# Side chains at the interface of a minibinder and a TROVE domain protein

The target is a TROVE domain-containing protein from Actinomycetes.

Target sequence: MRRSGSQFGLTDEQWAAAVGEVREVILDAAYDRRMTWYGEIASKVSAVRLDPHSSLMNYLLGAVFAGEHEAGRPALTSIVTHKHGDKEPGLGFYEMARDLGYRFEEPYVFWAKQVQDVFKLHGRPDRHI

Starting binder sequence: MKEEILASVFLLIALMEAEEGGKYAKEREKFLKELQKLYKEALKSEEGYESLKEFIKSVNYKSISESKSINKAFILLNKEIAME

A model of the two together, with the target as the first chain:
């Protein structure tokens, strides 16, 4: 079933706007071929109040991932990590991937391929390649 | 297997570019520049790919990053290279 923001007290309009804003912040980082982090996303989303370490953030990221998958695009949220400390994606990333039907023996290899594909699809054009 | 190793190296580069400061910042910067160079050469030839693998096997990854995710990436890379 499609995710919504109702459990967080959000209207469908607020939810759609927040999902779109989260996606755009991540796309901006992908264009620069760099990782982004929860704090950056939270600071640039204005449609809703969003804490970087909240259940709402995880739910929004899952919605973005599912939307990319439905469109046949790589897992855009693979480039979202913590700014400091351990750089691994949150457990929600791998859980959503399995829910969407992705199968992988090595989580790191799956993650690496998604990051590579995200930068290949969305990254700044390289005129020498 | 080569495709998986190259993808893992690509991710390692992205993670190291995202890492800020720390005890090994200068060593990490020097290592990253060489890794990027060797990654590009690996895309061009089998000789370049062998050089990349040898470079990865030669590094003491704990002396360039304190990140658990970067350490795990190196451990996985060395495992994959050994199994190839």
């Amino acid at each position: 079933m499609r995710r919504s923001g109702s459990q967080f007290g959000l209207t469908d309009e607020q939810w759609a706007a927040a999902v779109g804003e989260v996606r755009e912040v991540i796309l901006d980082a992908a264009y620069d071929r760099r990782m982004t982090w929860y704090g950056e996303i939270a600071s640039k989303v204005s449609a809703v109040r969003l804490d970087p370490h909240s259940s709402l953030m995880n739910y929004l990221l899952g919605a973005v991932f599912a939307g990319e998958h439905e469109a046949g695009r790589p897992a855009l949220t693979s480039i979202v990590t913590h700014k400091h400390g351990d750089k691994e994606p949150g457990l929600g990333f791998y859980e959503m991937a399995r829910d969407l039907g992705y199968r992988f023996e090595e989580p790191y290899v799956f993650w690496a391929k998604q990051v590579q594909d995200v930068f290949k699809l969305h990254g700044r054009p390289d005129r020498h390649i | 297997m080569k495709e998986e190793i190259l993808a893992s190296v690509f991710l390692l580069i992205a993670l190291m570019e995202a890492e800020e400061g720390g005890k090994y910042a200068k060593e990490r910067e020097k290592f990253l520049k060489e890794l990027q160079k060797l990654y590009k050469e690996a895309l061009k030839s089998e000789e370049g790919y062998e050089s990349l693998k040898e470079f990865i096997k030669s590094v003491n990854y704990k002396s360039i990053s304190e990140s658990k995710s970067i350490n795990k990436a190196f451990i996985l890379l060395n495992k994959e290279i050994a199994m190839e």

Every structure and binding outcome described here was predicted by computation, and none was measured.

## Binder helices 2 and 4

The first variant changed the binder's lysine 40 to leucine. This lysine, in helix 2, had no lasting contact with the target. The complex with the leucine was predicted to be tighter than the starting one, and the variant became the baseline, the best design so far and the parent of the next.

Leu40 rested against the target's Ile129, and the binder's Gln36 now met that residue too. An oily side chain is probably a better neighbor for isoleucine than a flexible, charged one.

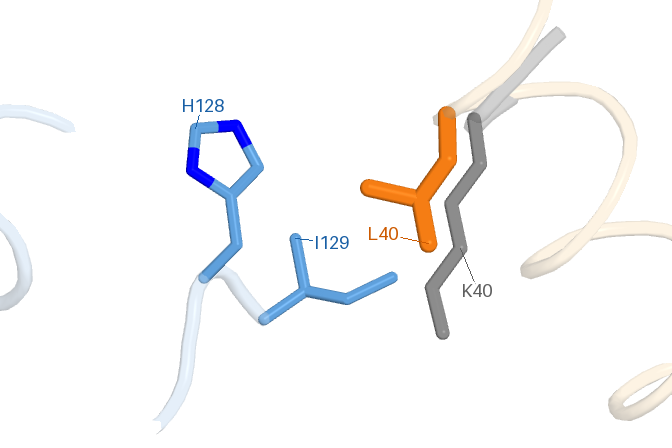
Lysine 40 to leucine, with the old side chain in gray, the new one in orange, and the target's His128 and Ile129 in blue. These views use one predicted model apiece and draw its polar contacts as dashes; a bond that most other predictions lack is treated as absent in the text.

In binder helix 4, the next mutation took alanine 73 to glycine, removing a methyl group from a residue that lay against the target's Tyr108. The models suggested that this made a tighter binder than the baseline, and it was kept alongside Leu40.

Gly73 only grazed Tyr108, which traded a hydrogen bond with the backbone of the binder's Ser8 for one with the backbone of the binder's Ser69. The tyrosine may have settled into a more favorable position beside the glycine.

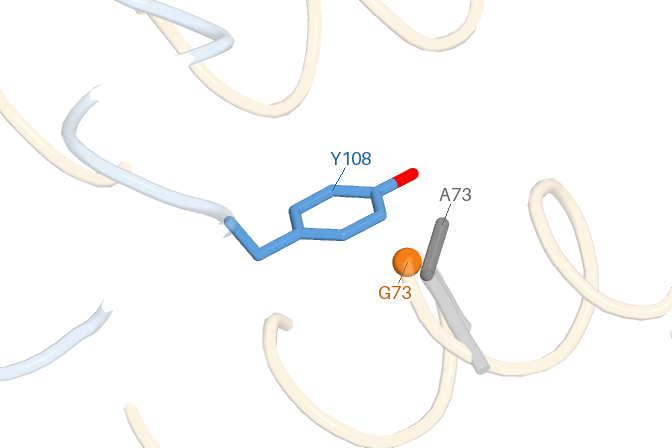
Alanine 73 to glycine, shown with the target's Tyr108.

Farther along helix 4 came glutamate 80 to tyrosine. The glutamate had no consistent partner on the target. With the tyrosine present, predicted binding was enhanced, and the baseline now carried Leu40, Gly73 and Tyr80.

The new ring leaned on the target's Val109. As at position 40, the likely benefit came from replacing an unengaged charge with a side chain able to cover a hydrophobic spot.

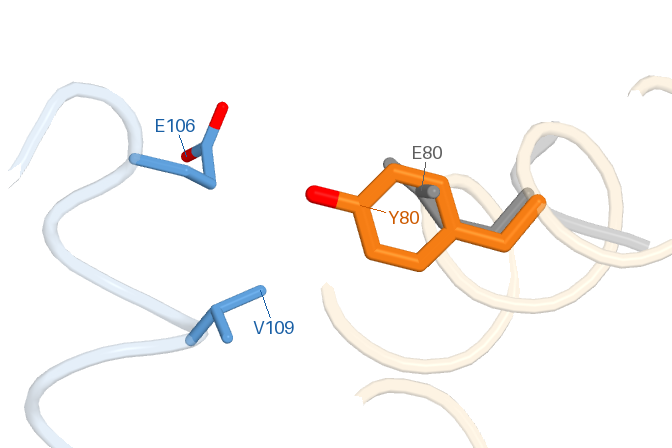
Glutamate 80 to tyrosine, shown with the target's Glu106 and Val109.

Another helix 4 variant changed lysine 72 to asparagine. The lysine formed a salt bridge with the target's Glu88 and lay along its Tyr108. The prediction pointed to little or no change in affinity, so the baseline stayed as it was.

The shorter, uncharged Asn72 scarcely reached Glu88, while the binder's Glu19 picked up a contact with the target's Lys87. The salt bridge may have been worth little, as is common when water competes for both charges.

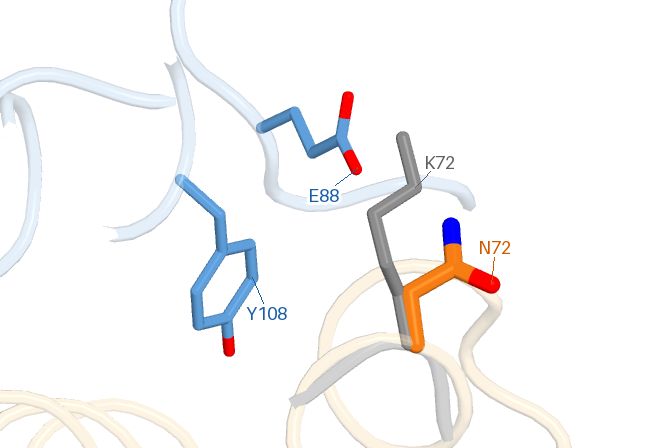
Lysine 72 to asparagine, shown with the target's Glu88 and Tyr108.

Back in binder helix 2, tyrosine 39 to arginine replaced a residue that hydrogen-bonded to the target's Gln116 and sat against its Ile129. This mutation was predicted to be detrimental to binding and was dropped.

Arg39 lost the hydrogen bond and only brushed Ile129. Arginine can donate hydrogen bonds too, but the stiff tyrosine ring probably did two jobs better, offering a flat nonpolar face while holding a hydroxyl in place.

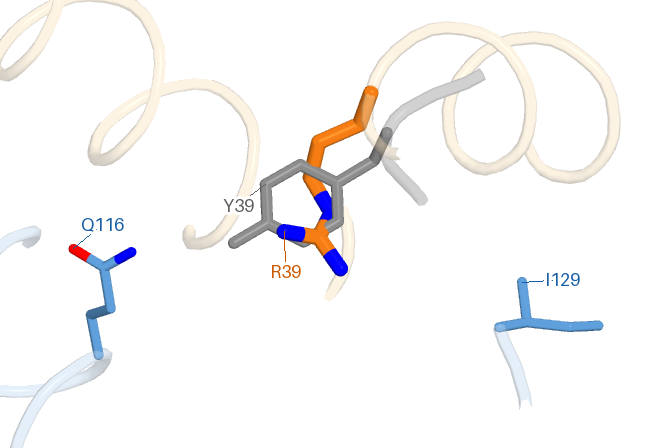
Tyrosine 39 to arginine, shown with the target's Gln116 and Ile129.

Next came lysine 68 to leucine in binder helix 4, where the lysine made only glancing contact with the target's Asp86. The resulting complex was predicted to be about as tight as the baseline's, and the lysine stayed.

Leu68 was just as marginal a neighbor for Asp86. Although lysine and aspartate carry opposite charges, this pair apparently met too loosely for the attraction to matter.

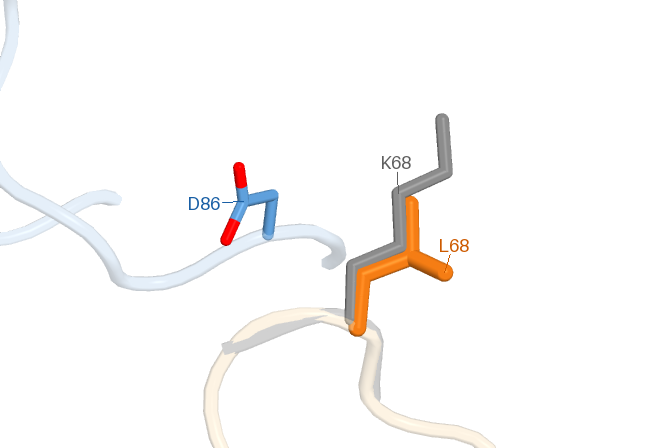
Lysine 68 to leucine, shown with the target's Asp86.

## Binder helix 1 and the surrounding scaffold

In binder helix 1, alanine 7 to asparagine enlarged a residue tucked against the target's Ala112 and Lys113. The mutation was predicted to make a looser binder than the baseline and was not kept.

Asn7 still touched Ala112 but contacted the target's Gln116 in place of Lys113, and the binder's Glu4 lost its salt bridge to that lysine. A bulkier, polar amide may be hard to accommodate where the two helices come close.

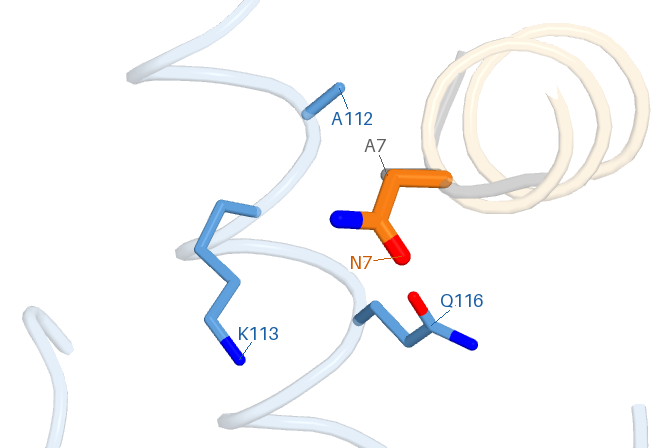
Alanine 7 to asparagine, shown with the target's Ala112, Lys113 and Gln116.

Asparagine 71 to lysine altered a binder helix 4 residue that had no regular contact with the target. In the presence of the lysine, modelled binding appeared unaffected, and the baseline was unchanged.

Lys71 found no partner either, so its added charge presumably faced the solvent.

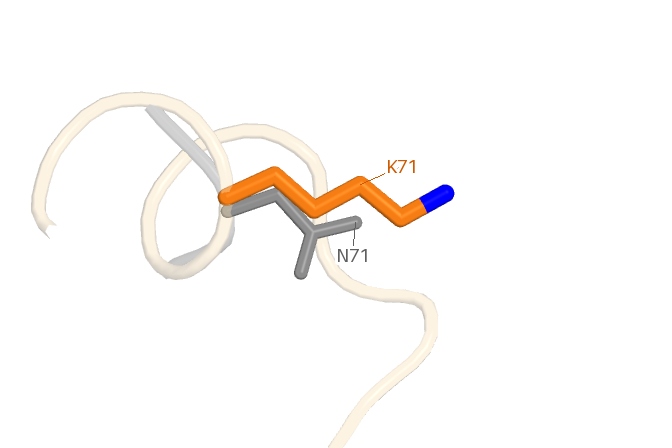
Asparagine 71 to lysine, with no target residue near enough to be drawn.

Returning to helix 1, alanine 7 to serine added a hydroxyl to the small side chain beside the target's Ala112 and Lys113. The prediction suggested no real shift in affinity, and the alanine was retained.

Ser7 stayed against Ala112 and hydrogen-bonded to the target's Gln116. The salt bridge between binder Glu4 and target Lys113 disappeared here too, so its loss alone is unlikely to explain the asparagine result. Size fits both variants better, although serine's new hydrogen bond may also have offset a cost.

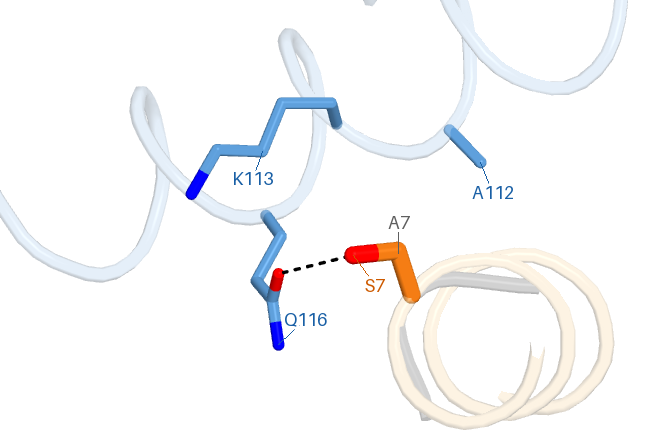
Alanine 7 to serine, shown with the target's Ala112, Lys113 and Gln116.

One turn along helix 1, leucine 11 to alanine shortened a side chain nestled among the target's Tyr108, Trp111, Ala112 and Val115. For predicted binding, this was severely detrimental, and the variant was set aside.

Ala11 reached only Trp111 and Ala112, and the backbone of the binder's Ser69 lost its hydrogen bond to Tyr108. A lone methyl group probably left much of this hydrophobic pocket empty.

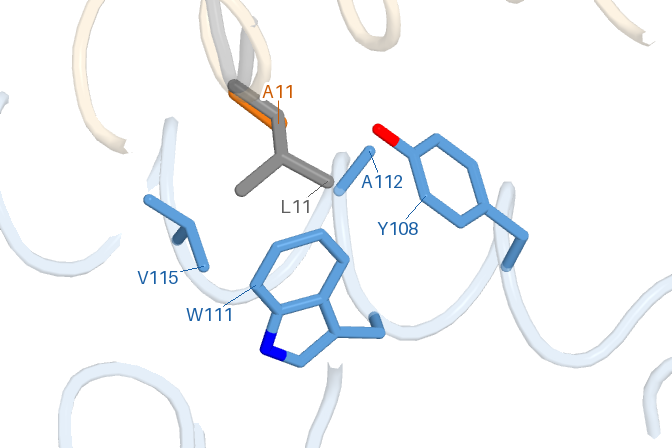
Leucine 11 to alanine, shown with the target's Tyr108, Trp111, Ala112 and Val115.

In binder helix 2, phenylalanine 31 to lysine replaced a ring that did not reliably touch the target. The modelled complex was about as tight as the baseline's, so the mutation was not carried forward.

Lys31 also stayed clear of the target. Elsewhere, the binder's Ser69 gained hydrogen bonding to the backbone of the target's Asp86, a reminder that extra bonds in a model need not bring a predicted benefit.

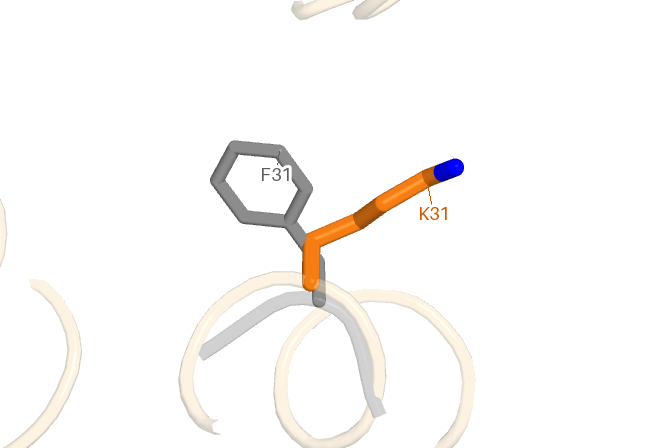
Phenylalanine 31 to lysine, with no target residue close enough to appear.

Leucine 11 to isoleucine rearranged the atoms of the helix 1 side chain that met the target's Tyr108, Trp111, Ala112 and Val115. By prediction, this made a far looser binder than the baseline, and the leucine stayed.

Ile11 touched the same target residues, and the only contact lost was between the binder's Ala18 and the target's Met35. That hardly explains so large an effect. Isoleucine branches closer to the backbone than leucine, so it may have fitted the pocket, or its own helix, less comfortably.

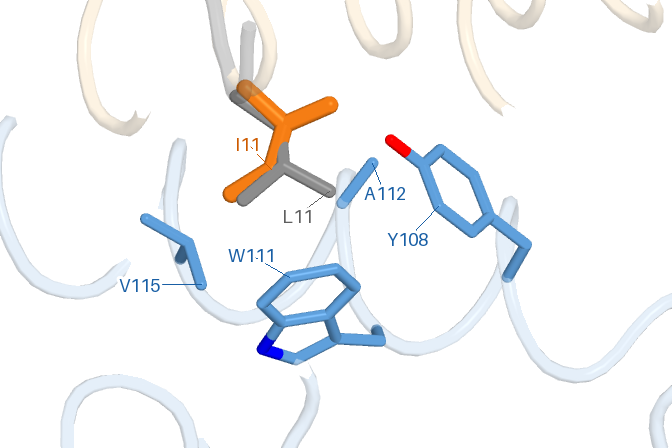
Leucine 11 to isoleucine, shown with the target's Tyr108, Trp111, Ala112 and Val115.

## Around the target's Tyr108

In binder helix 4, serine 69 to asparagine changed the residue whose backbone hydrogen-bonded to the target's Tyr108. With asparagine there, computed binding appeared diminished, and the serine was kept.

Asn69 preserved that bond, added one to the backbone of the target's Lys87, and pressed against Lys87 and the target's Trp111. These gains do not account for the outcome. Perhaps stripping water from the larger amide cost more than its contacts repaid.

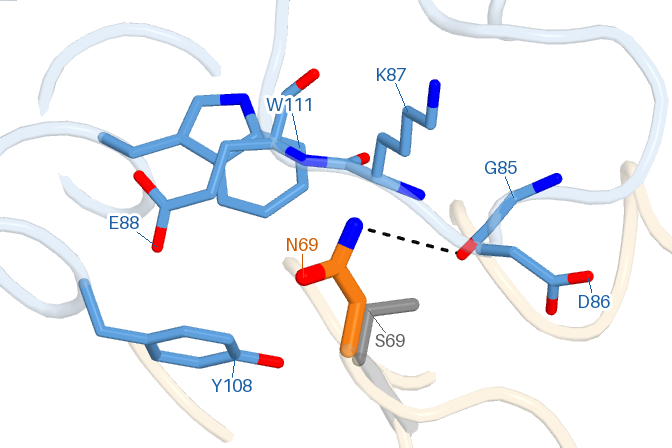
Serine 69 to asparagine, shown with target residues including Asp86, Lys87, Tyr108 and Trp111.

Glycine 73 to leucine put a large side chain at a helix 4 position that only skimmed the target's Tyr108. The models indicated that affinity might be unchanged, and the baseline kept its glycine.

Leu73 lay against Tyr108. The binder's Ser69 now touched that tyrosine without hydrogen-bonding to it, the binder's Leu11 lost contact with it, and binder Glu19 met target Lys87. The new hydrophobic contact may have roughly paid for the interactions it displaced.

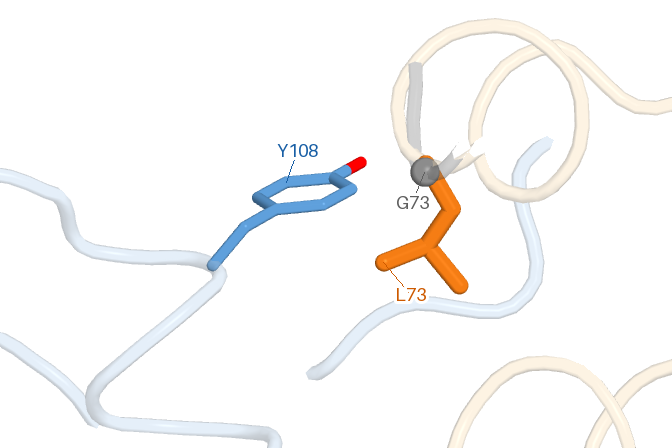
Glycine 73 to leucine, shown with the target's Tyr108.

At the same position, glycine 73 to alanine added just a methyl group to the residue skimming Tyr108. This was predicted to be detrimental to binding, mirroring the earlier change in the other direction, and was not adopted.

Ala73 touched the target's Tyr108, which lost both its hydrogen bond to binder Ser69 and its contact with binder Lys72. Since leucine was tolerated, bulk alone cannot be the explanation. Alanine may be large enough to disturb the tyrosine but too small to compensate.

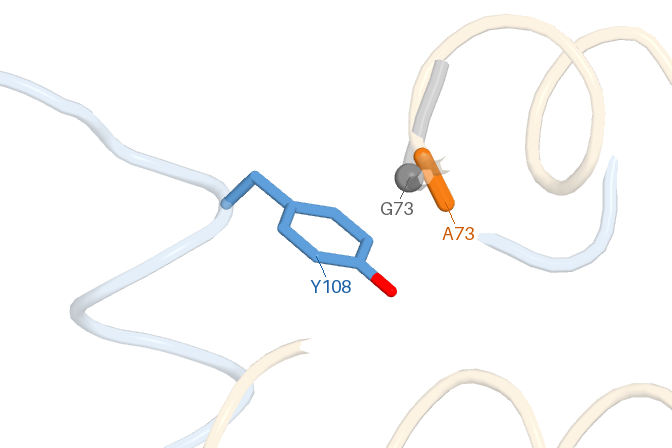
Glycine 73 to alanine, shown with the target's Tyr108.

A turn farther along helix 4, leucine 76 to arginine replaced a side chain resting on the target's Glu106 and Tyr108. The complex was predicted to be looser than the baseline's, so the leucine remained.

Arg76 still met Tyr108 and formed a salt bridge with the target's Glu88, but the binder's Lys72 lost both of those partners. Binder Ser69 shifted its hydrogen bonding from Tyr108 to the target's Asp86 and Lys87, and binder Glu17 paired with target Arg127. The arginine seems largely to have reshuffled polar interactions while giving up leucine's nonpolar fit.

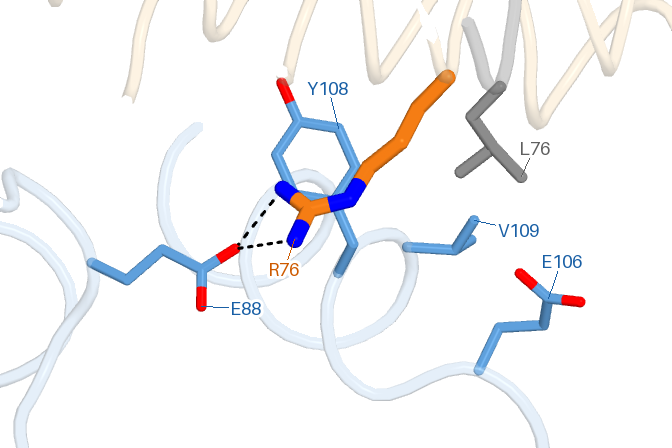
Leucine 76 to arginine, shown with the target's Glu88, Glu106, Tyr108 and Val109.

Leucine 76 to tyrosine placed an aromatic ring in that same spot beside the target's Glu106 and Tyr108. The mutation was expected to make a looser binder than the baseline and was left behind.

Tyr76 hydrogen-bonded to Glu106 and stayed against Tyr108. New salt bridges joined binder Lys79 to Glu106 and binder Glu17 to target Arg127. These contacts offer no clear cause, but together with the arginine result they suggest that this site prefers a compact, nonpolar side chain.

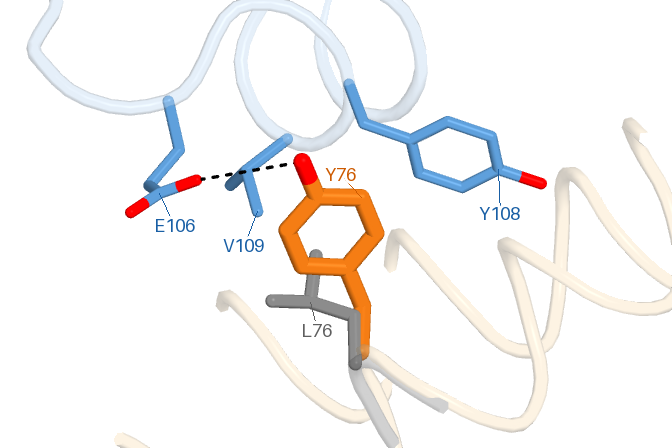
Leucine 76 to tyrosine, shown with the target's Glu106, Tyr108 and Val109.

## The loop after binder helix 1

Glutamate 20 to glutamine removed the charge from a binder loop residue with no persistent target contact. With the glutamine present, predicted binding appeared unaffected, and the baseline stood.

Gln20 did not engage the target either, so the charge here probably mattered little.

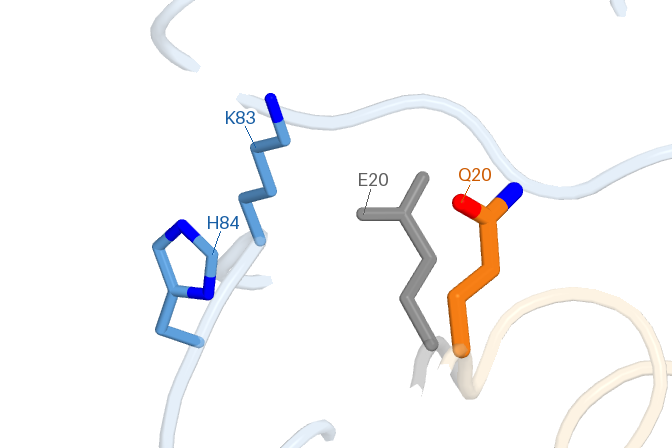
Glutamate 20 to glutamine, shown with the target's Lys83 and His84.

## The interface as a whole

The best design combined lysine 40 to leucine, alanine 73 to glycine and glutamate 80 to tyrosine. It was predicted to bind far better than the starting design, and its interface was modelled with confidence.

Final binder sequence: MKEEILASVFLLIALMEAEEGGKYAKEREKFLKELQKLYLEALKSEEGYESLKEFIKSVNYKSISESKSINKGFILLNKYIAME

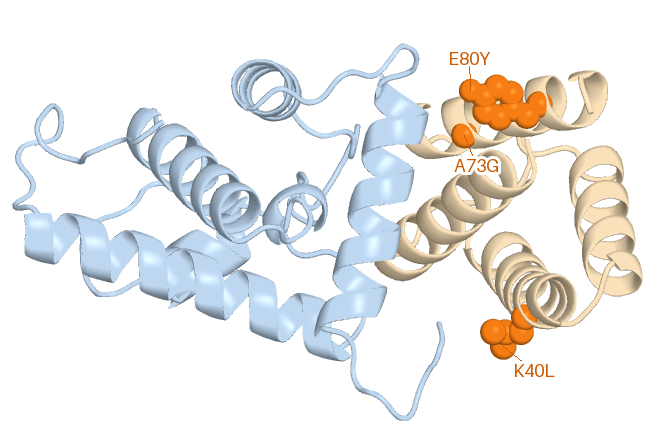
The whole final complex, with the target in pale blue, the binder in pale orange, and the side chains that differ from the start as orange spheres.

The predictions favor a binder that lays helix 1 along the target's helix from Tyr108 to Phe119. Binder Leu11 was the most sensitive position tested, with neither alanine nor isoleucine coming close. Nearby, position 7 suits a small residue such as alanine or serine. Binder Phe10 covers the target's Val115, Gln116, Phe119 and Ile129, although no variant tested its contribution.

Around that center, the models favor hydrophobic cover: binder Tyr39 and Leu40 over the target's Ile129, with Tyr39 also bonding to target Gln116, and binder Tyr80 over target Val109. Beside the target's Tyr108, they prefer serine at binder position 69, leucine at 76, and glycine at 73, where leucine is tolerated but alanine is costly.

They argue against reshaping Leu11, swapping Tyr39 for arginine, or putting bulkier polar side chains at 7, 69 or 76, even when these add hydrogen bonds or salt bridges. The charge changes tried at binder positions 20, 31, 68, 71 and 72 made little predicted difference. Against this target, the predictions reward well-fitted nonpolar side chains more than additional polar contacts.